Nanobody recognition of a NifU C-terminal domain protein

The target is a bacterial protein containing a NifU C-terminal domain, a fold associated with iron–sulfur cluster assembly in the NIF system. The site is a largely helical surface where aliphatic and aromatic side chains lie among charged ones, and the binder is a nanobody (VHH).

Target sequence: MSDQSIPERINIILQEIRPFLLEDGGDVEFVNYEVDTNVAEIRLLGACKTCPMQLMTLRGGIERFILAGIPEIKRVESVR

Starting nanobody sequence: QVQLQESGGGLVQAGGSLRLSCAASRSVRLIYPGNWYRQPPGMQRELVATIVFNVRIEYADSVKGRFTISRDRARNTVYLQMNSLKPEDTGVYYCNAFVITGSLTDTGNYWGQGTQVTVSS

Predicted starting complex, target first:
């Protein structure tokens, strides 16, 4: 049986979407998961700050994927 | 504009199998998460199965052990393999998914038009 921690599951999702970010000159990295508040923190890198791809400009895209895959998480924050 | 299209429905005898497919009407970057719903005659639409990458796969209790949801990443297609079908599995099956395109206006959540599944005794 595979027991994946929340951070491990976040990283799996981020690795699945990274190829699309990299095509546009951007990237994403996992920063932290706060257990007490159930908040995941990520960092957008490179051209993703002005990325034209809707998935990447957003709270909506990346957060949607993470929340859909990991119901325990309440929200996702982007950090600098 | 993107449309999700289901296929694979039809008439089958109880105990039989069907495989439903859901694909976008045109090339897209991602089709995720993938969901299958069904609406039995005279009843409300109900969630049957959900797949989100390889981190979450869930089924309604009524289909566990008989149905398998899967995704072909290369073809951006979501499948529902339905085995050991029963008359109570009869209904219209709908695909629901979030679709990523190269266009901001076309990225979003979509439903297919539905495919009829009829299981005779």
């Amino acid at each position: 049986m595979s027991d994946q921690s929340i951070p491990e599951r976040i990283n799996i999702i981020l690795q699945e979407i990274r190829p699309f970010l990299l095509e546009d000159g951007g990237d994403v990295e996992f920063v932290n998961y706060e257990v007490d508040t159930n908040v995941a923190e990520i960092r957008l890198l490179g051209a993703c700050k002005t990325c034209p791809m809707q998935l990447m400009t957003l709270r909506g895209g990346i957060e949607r994927f993470i929340l859909a895959g990991i119901p325990e998480i309440k929200r996702v924050e982007s950090v600098r | 504009q993107v449309q999700l299209q289901e296929s694979g429905g039809g008439l089958v005898q109880a105990g039989g199998s069907l495989r439903l497919s859901c694909a976008a009407s045109r090339s897209v970057r991602l089709i995720y998460p993938g969901n299958w719903y069904r609406q039995p005659p005279g009843m409300q639409r109900e969630l049957v199965a959900t797949i989100v990458f390889n981190v979450r796969i869930e089924y309604a209790d009524s289909v566990k052990g008989r149905f398998t949801i899967s995704r072909d990443r290369a073809r951006n297609t979501v499948y529902l393999q339905m085995n050991s079908l029963k008359p109570e599995d009869t209904g219209v099956y709908y695909c629901n998914a979030f679709v990523i395109t190269g266009s901001l206006t076309d990225t979003g959540n979509y439903w297919g038009q539905g495919t009829q599944v009829t299981v005779s005794s």

All structures and binding effects described here are computed, not measured. Residues are numbered sequentially along each chain, without an antibody numbering scheme. Each candidate is made by editing the incumbent, the best nanobody so far.

1. Leu104Tyr replaces a CDR3 leucine that rests against target Gln54. The modelled interaction is essentially unchanged, and the starting design remains the incumbent. The tyrosine reaches target Phe20, but binder Leu30 leaves that ring and binder Arg29 loses its salt bridge to target Asp24, so gains and losses may cancel.

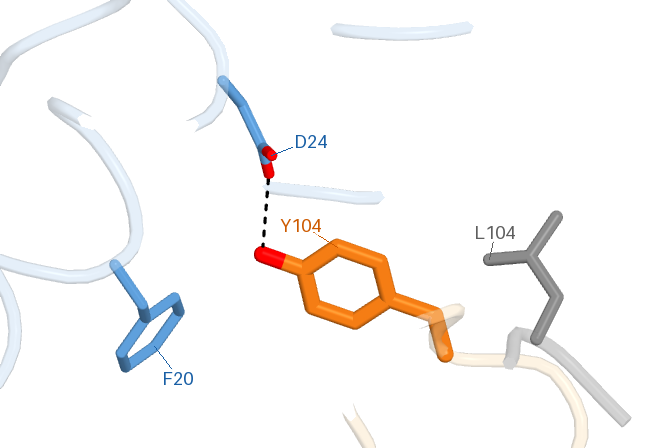
Leu104Tyr near target Phe20 and Asp24, with the old binder laid onto the new pose, the old side chain gray, the new one orange and target residues blue. Dashes in these pictures mark polar contacts in a single prediction; some don't hold up in repeat predictions, and the text doesn't count them.

2. Tyr32His alters a CDR1 tyrosine that lies against target Phe65 and hydrogen-bonds to its backbone. The modelled interaction gets stronger, and this candidate becomes the incumbent. Histidine only grazes Phe65, but binder Pro33 now meets that ring and binder Leu104 meets target Met53. The benefit may come from letting these other residues settle.

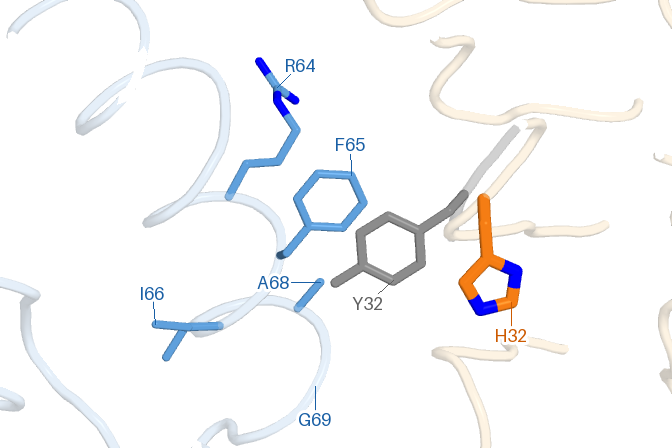
Tyr32His beside target Arg64, Phe65 and Ala68.

3. Asn54Trp puts an indole in CDR2, where asparagine only brushes target Ile12. This weakens the modelled interaction and is discarded. Tryptophan makes fuller contact with Ile12, while binder Leu104 moves from target Met53 to Ile17, Phe20 and Leu21. These nonpolar contacts do not explain the decline.

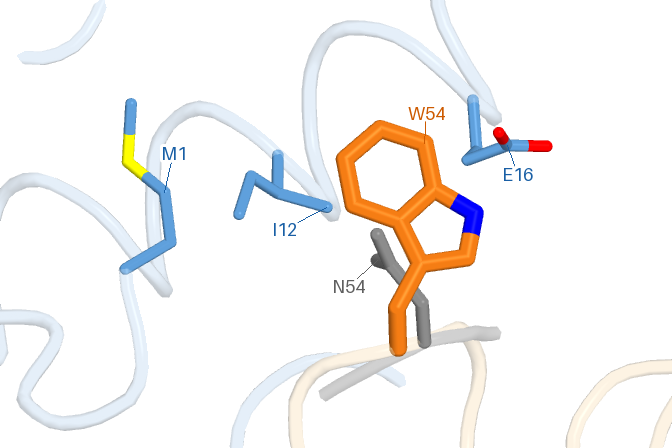
Asn54Trp with target Met1, Ile12 and Glu16.

4. Arg56Gln shortens and neutralizes a CDR2 residue that hydrogen-bonds to the backbone of target Ala68 and lies along Gly69 and Pro71. The modelled interaction becomes much weaker, so arginine stays. No reliable binding geometry emerges. Arginine's reach or charge probably matters here, where a target helix ends and can expose backbone carbonyls.

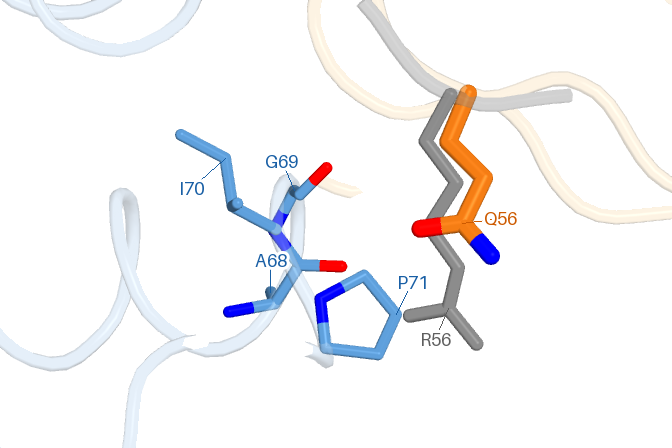
Arg56Gln with target Ala68, Gly69, Ile70 and Pro71.

5. Asn54Pro places proline at the CDR2 position that lightly touches target Ile12. A much weaker modelled interaction results, and the incumbent stands. Proline contacts Ile12, but the nanobody shifts and its Phe53 loses target Ile13, Glu16 and Phe65. Proline's restricted backbone may distort the loop that presents this aromatic neighbour.

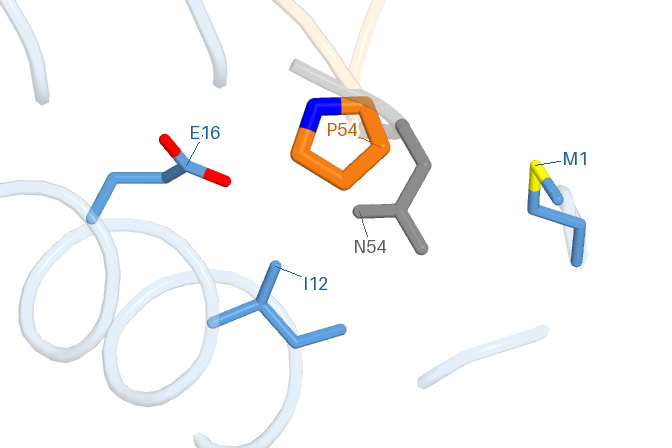
Asn54Pro near target Met1, Ile12 and Glu16.

6. Val55Ser exchanges a CDR2 valine nestled among target Arg9, Ile12, Ile13 and Gly69. The modelled interaction weakens greatly, and the edit is dropped. The nanobody can no longer be placed with confidence. Serine probably offers too little carbon surface to fill this largely nonpolar niche.

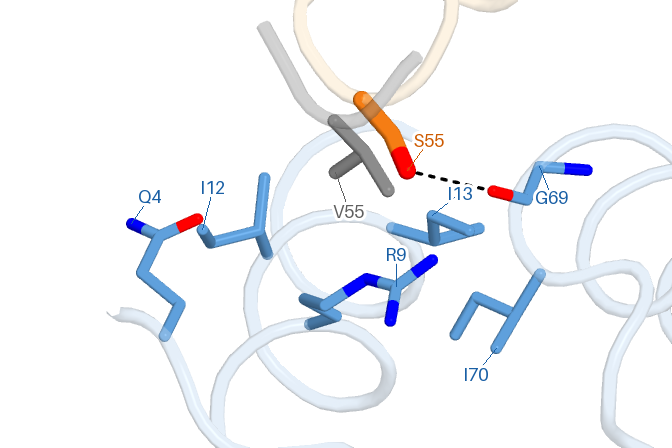
Val55Ser among target Arg9, Ile12, Ile13 and Gly69.

7. Phe98His/Leu104Ile changes two CDR3 residues, the phenylalanine touching target Arg64 and Phe65 and the leucine touching target Met53. Together they strengthen the modelled interaction, and both are carried forward. In a shifted pose, His98 only skims Arg64, while Ile104 sits against target Ile17, Phe20, Leu21 and Phe65. Binder framework Arg71 gains a salt bridge to target Glu16. Covering the hydrophobic patch plausibly helps, although neither edit can be credited alone.

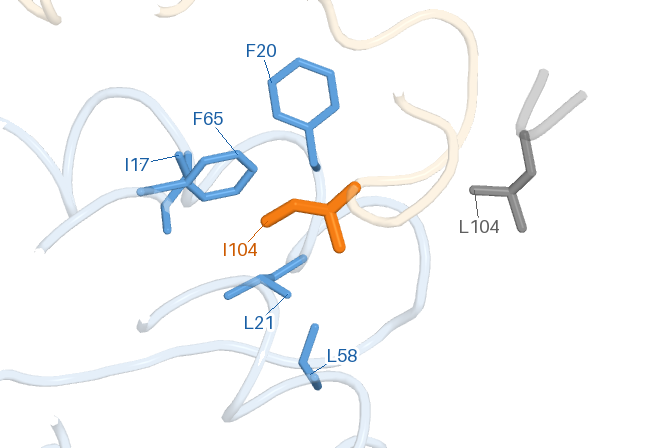
Leu104Ile with target Ile17, Phe20, Leu21 and Phe65, the old binder laid onto the new pose.

8. Asn54Asp adds negative charge at a position that now has no stable target contact. The modelled interaction stays about level, and asparagine is retained. Aspartate lies near the likewise negative target Glu16, which binder Leu30 now touches. Any repulsion appears small or compensated.

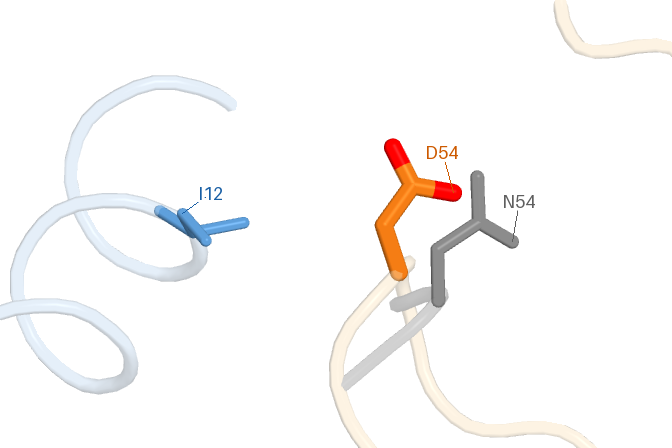
Asn54Asp beside target Ile12.

9. Ile104Ser removes the branched side chain lying on target Ile17, Phe20, Leu21 and Phe65. The modelled interaction gets weaker, so isoleucine is kept. Serine finds no lasting partner, and binder Ile100 loses Phe20. Lost hydrophobic burial seems to outweigh the gains elsewhere, which include a salt bridge from binder Arg29 to target Asp24.

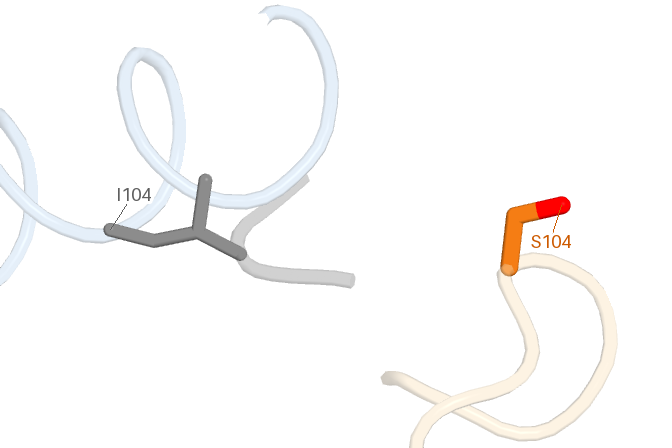
Ile104Ser, with the old binder laid onto the new pose and no target residue close enough to draw.

10. His32Tyr restores the original CDR1 residue where histidine now rests on target Phe65. The modelled interaction strengthens, making this the incumbent. Tyrosine touches the same ring, so the contacts alone give no explanation. Since the opposite edit helps in candidate 2, the preference probably depends on the intervening CDR3 edits and shift in pose.

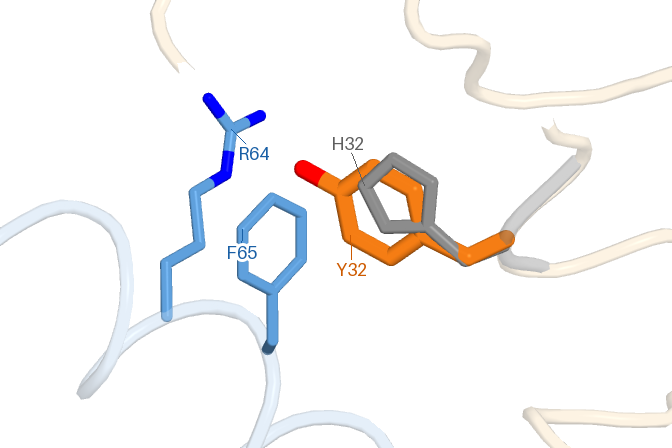
His32Tyr beside target Arg64 and Phe65.

11. Pro33Glu replaces a CDR1 proline that has no persistent contact with the target in the incumbent. The result is a stronger modelled interaction, and the edit is adopted. Glutamate has no persistent contact either, but binder Thr105 now meets target Gly60 and binder Thr107 meets target Phe65. The effect is probably indirect, through the way CDR3 sits.

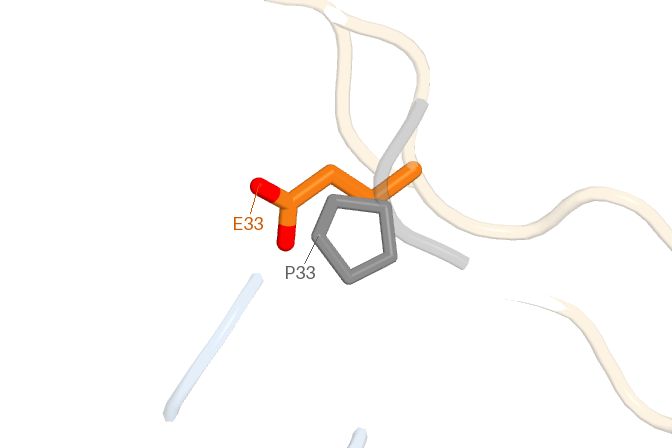
Pro33Glu, with no target residue near enough to be shown.

12. Thr107Gln lengthens a CDR3 residue that hydrogen-bonds to target Arg64 and leans on both Arg64 and Phe65. Little changes in the strength of the modelled interaction, and threonine stays. Glutamine keeps Phe65 but trades Arg64 for a hydrogen bond to the backbone of target Gly60, apparently an even exchange.

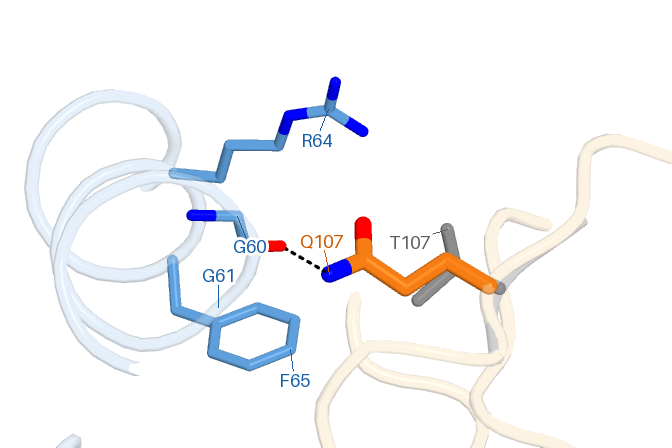
Thr107Gln with target Gly60, Gly61, Arg64 and Phe65.

13. Val55Gln substitutes an amide side chain for the valine among target Arg9, Ile12, Ile13 and Gly69. The modelled interaction is about as strong as before, leaving the incumbent in place. Glutamine preserves these contacts and adds hydrogen bonds to Arg9, while binder Thr105 loses target Gly60 and binder Thr107 loses its hydrogen bond to target Arg64. Unlike serine, glutamine may have enough methylene surface to stand in for valine.

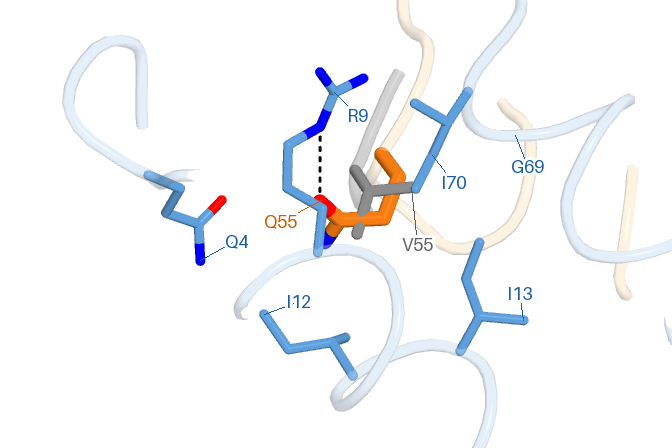
Val55Gln among target Arg9, Ile12, Ile13 and Gly69.

14. Gly102Ser adds a side chain to a CDR3 glycine that just reaches target Phe20. The modelled interaction holds steady, and the edit is not kept. Serine's contact is equally marginal, which suggests a position at the rim of the interface.

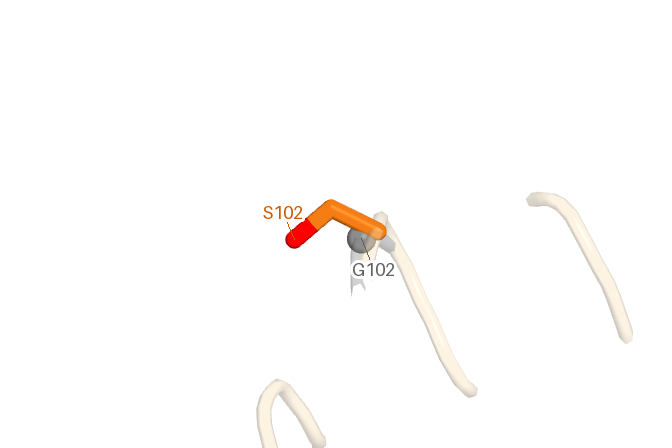
Gly102Ser, with no target residue within drawing distance.

15. Arg29Gly deletes a CDR1 side chain that lies on target Phe20 and forms a salt bridge with target Glu23. There is no clear change in the modelled interaction, so arginine remains. Glycine scarcely meets Phe20 and cannot form the bridge, while binder Ile57 picks up target Met1. The ion pair may be worth little because water competes for both charges.

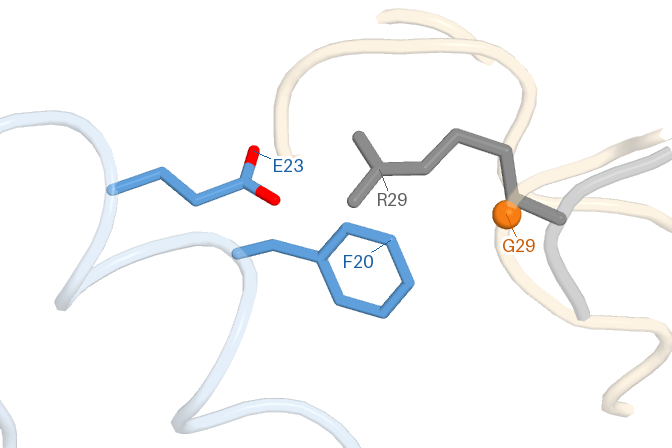
Arg29Gly near target Phe20 and Glu23.

16. Asn54Asp is applied to the present incumbent, whose asparagine still lacks a stable target partner. Again the modelled interaction is about the same, and the edit is set aside. Aspartate approaches target Glu16, and CDR3 loses its contact with target Gly60 and its hydrogen bond to target Arg64. Neither link appears essential.

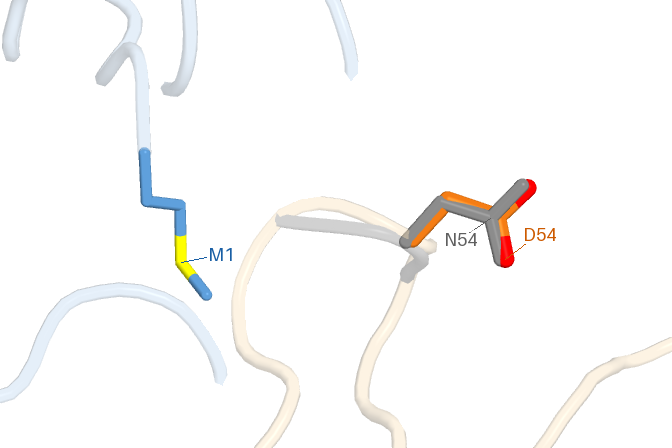
Asn54Asp with target Met1.

17. Thr107Val swaps hydroxyl for methyl in the residue that touches target Arg64 and Phe65 and hydrogen-bonds to the former. The modelled interaction is comparable, and the incumbent is retained. Valine touches both residues without the hydrogen bond, suggesting that contact surface matters more here than polarity.

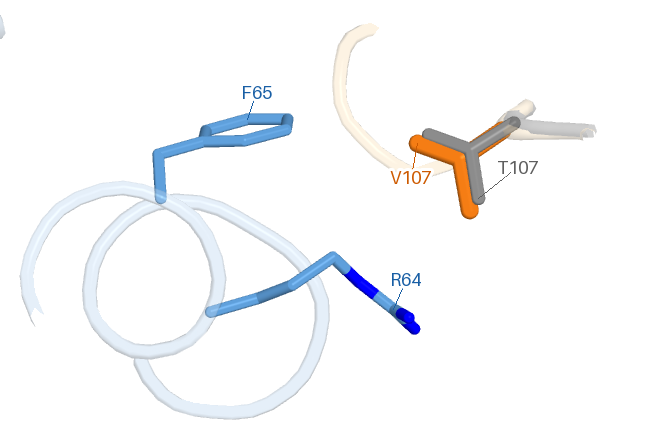
Thr107Val beside target Arg64 and Phe65.

18. Leu30Met brings a longer, flexible chain to a CDR1 position resting on target Phe20. This leaves the modelled interaction much as it is, and leucine stays. Methionine keeps Phe20 and also reaches target Glu16, whose charged side chain probably offers little nonpolar surface to bury.

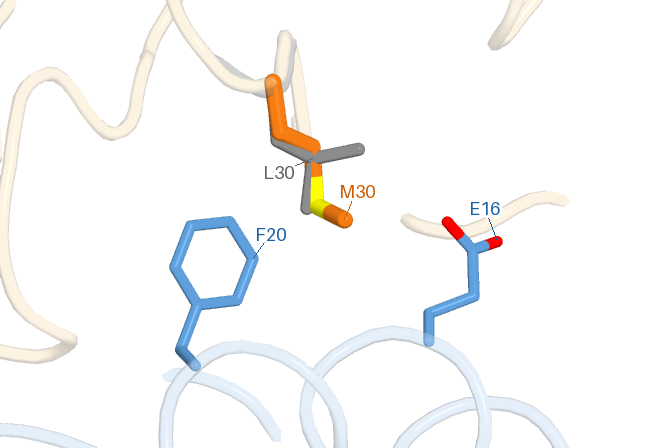
Leu30Met near target Glu16 and Phe20.

19. Ile100Met replaces a CDR3 isoleucine spanning target Phe20 and Phe65. The modelled interaction is neither clearly stronger nor weaker, and the edit is not adopted. Methionine retains only Phe20. Other binder residues also cover Phe65, which may cushion the loss.

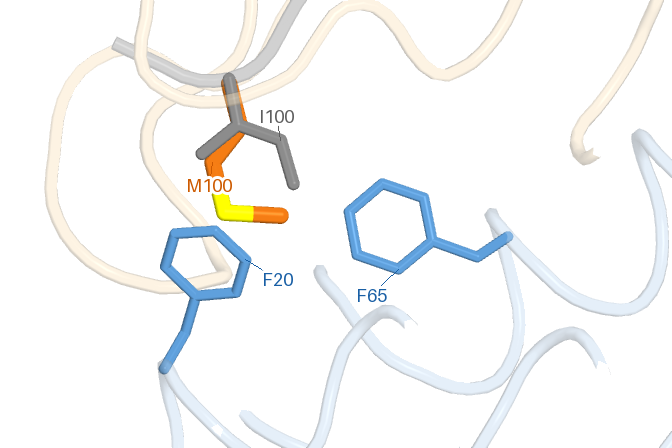
Ile100Met with target Phe20 and Phe65.

The best design overall is candidate 11, which carries Pro33Glu/Phe98His/Leu104Ile and has the original Tyr32 restored. Its modelled interaction is much stronger than that of the starting nanobody, and its interface is predicted with confidence.

Final nanobody sequence: QVQLQESGGGLVQAGGSLRLSCAASRSVRLIYEGNWYRQPPGMQRELVATIVFNVRIEYADSVKGRFTISRDRARNTVYLQMNSLKPEDTGVYYCNAHVITGSITDTGNYWGQGTQVTVSS

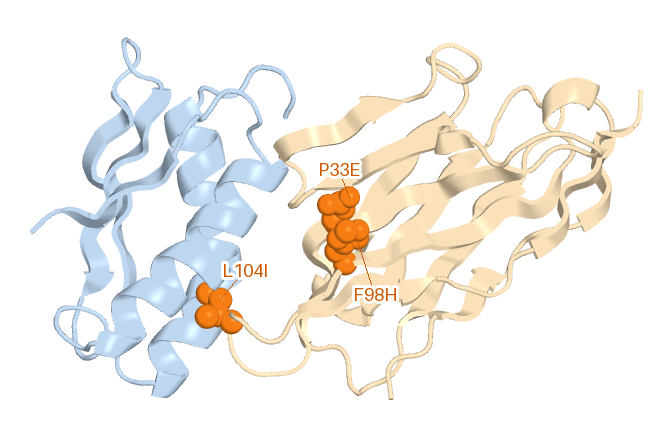
The whole final complex, with the target pale blue, the binder pale orange and side chains that differ from the start as orange spheres.

The predictions favor a binder that covers two adjoining nonpolar areas of this target. The patch of target Ile17, Phe20, Leu21 and Phe65 suits an aliphatic side chain at binder position 104, supported by binder Leu30, Tyr32 and Ile100. The area around target Ile12, Ile13 and Gly69 receives CDR2, with aromatic Phe53 and a residue at 55 that has enough carbon surface, such as valine or glutamine. Binder Arg56 is favored at the helix end near target Ala68. Framework Arg71 and Arg73 pair with target Glu16, although no edit tests their contribution.

The predictions disfavor serine at binder positions 55 and 104, glutamine at 56, and tryptophan or proline at 54. Binder positions 29, 30, 100, 102 and 107 tolerate the replacements tried, with no predicted gain. Glutamate is favored over proline at 33 despite lacking a stable target contact, and the preferred ring at 32 appears to depend on the surrounding loops, so it is worth retesting whenever the pose moves.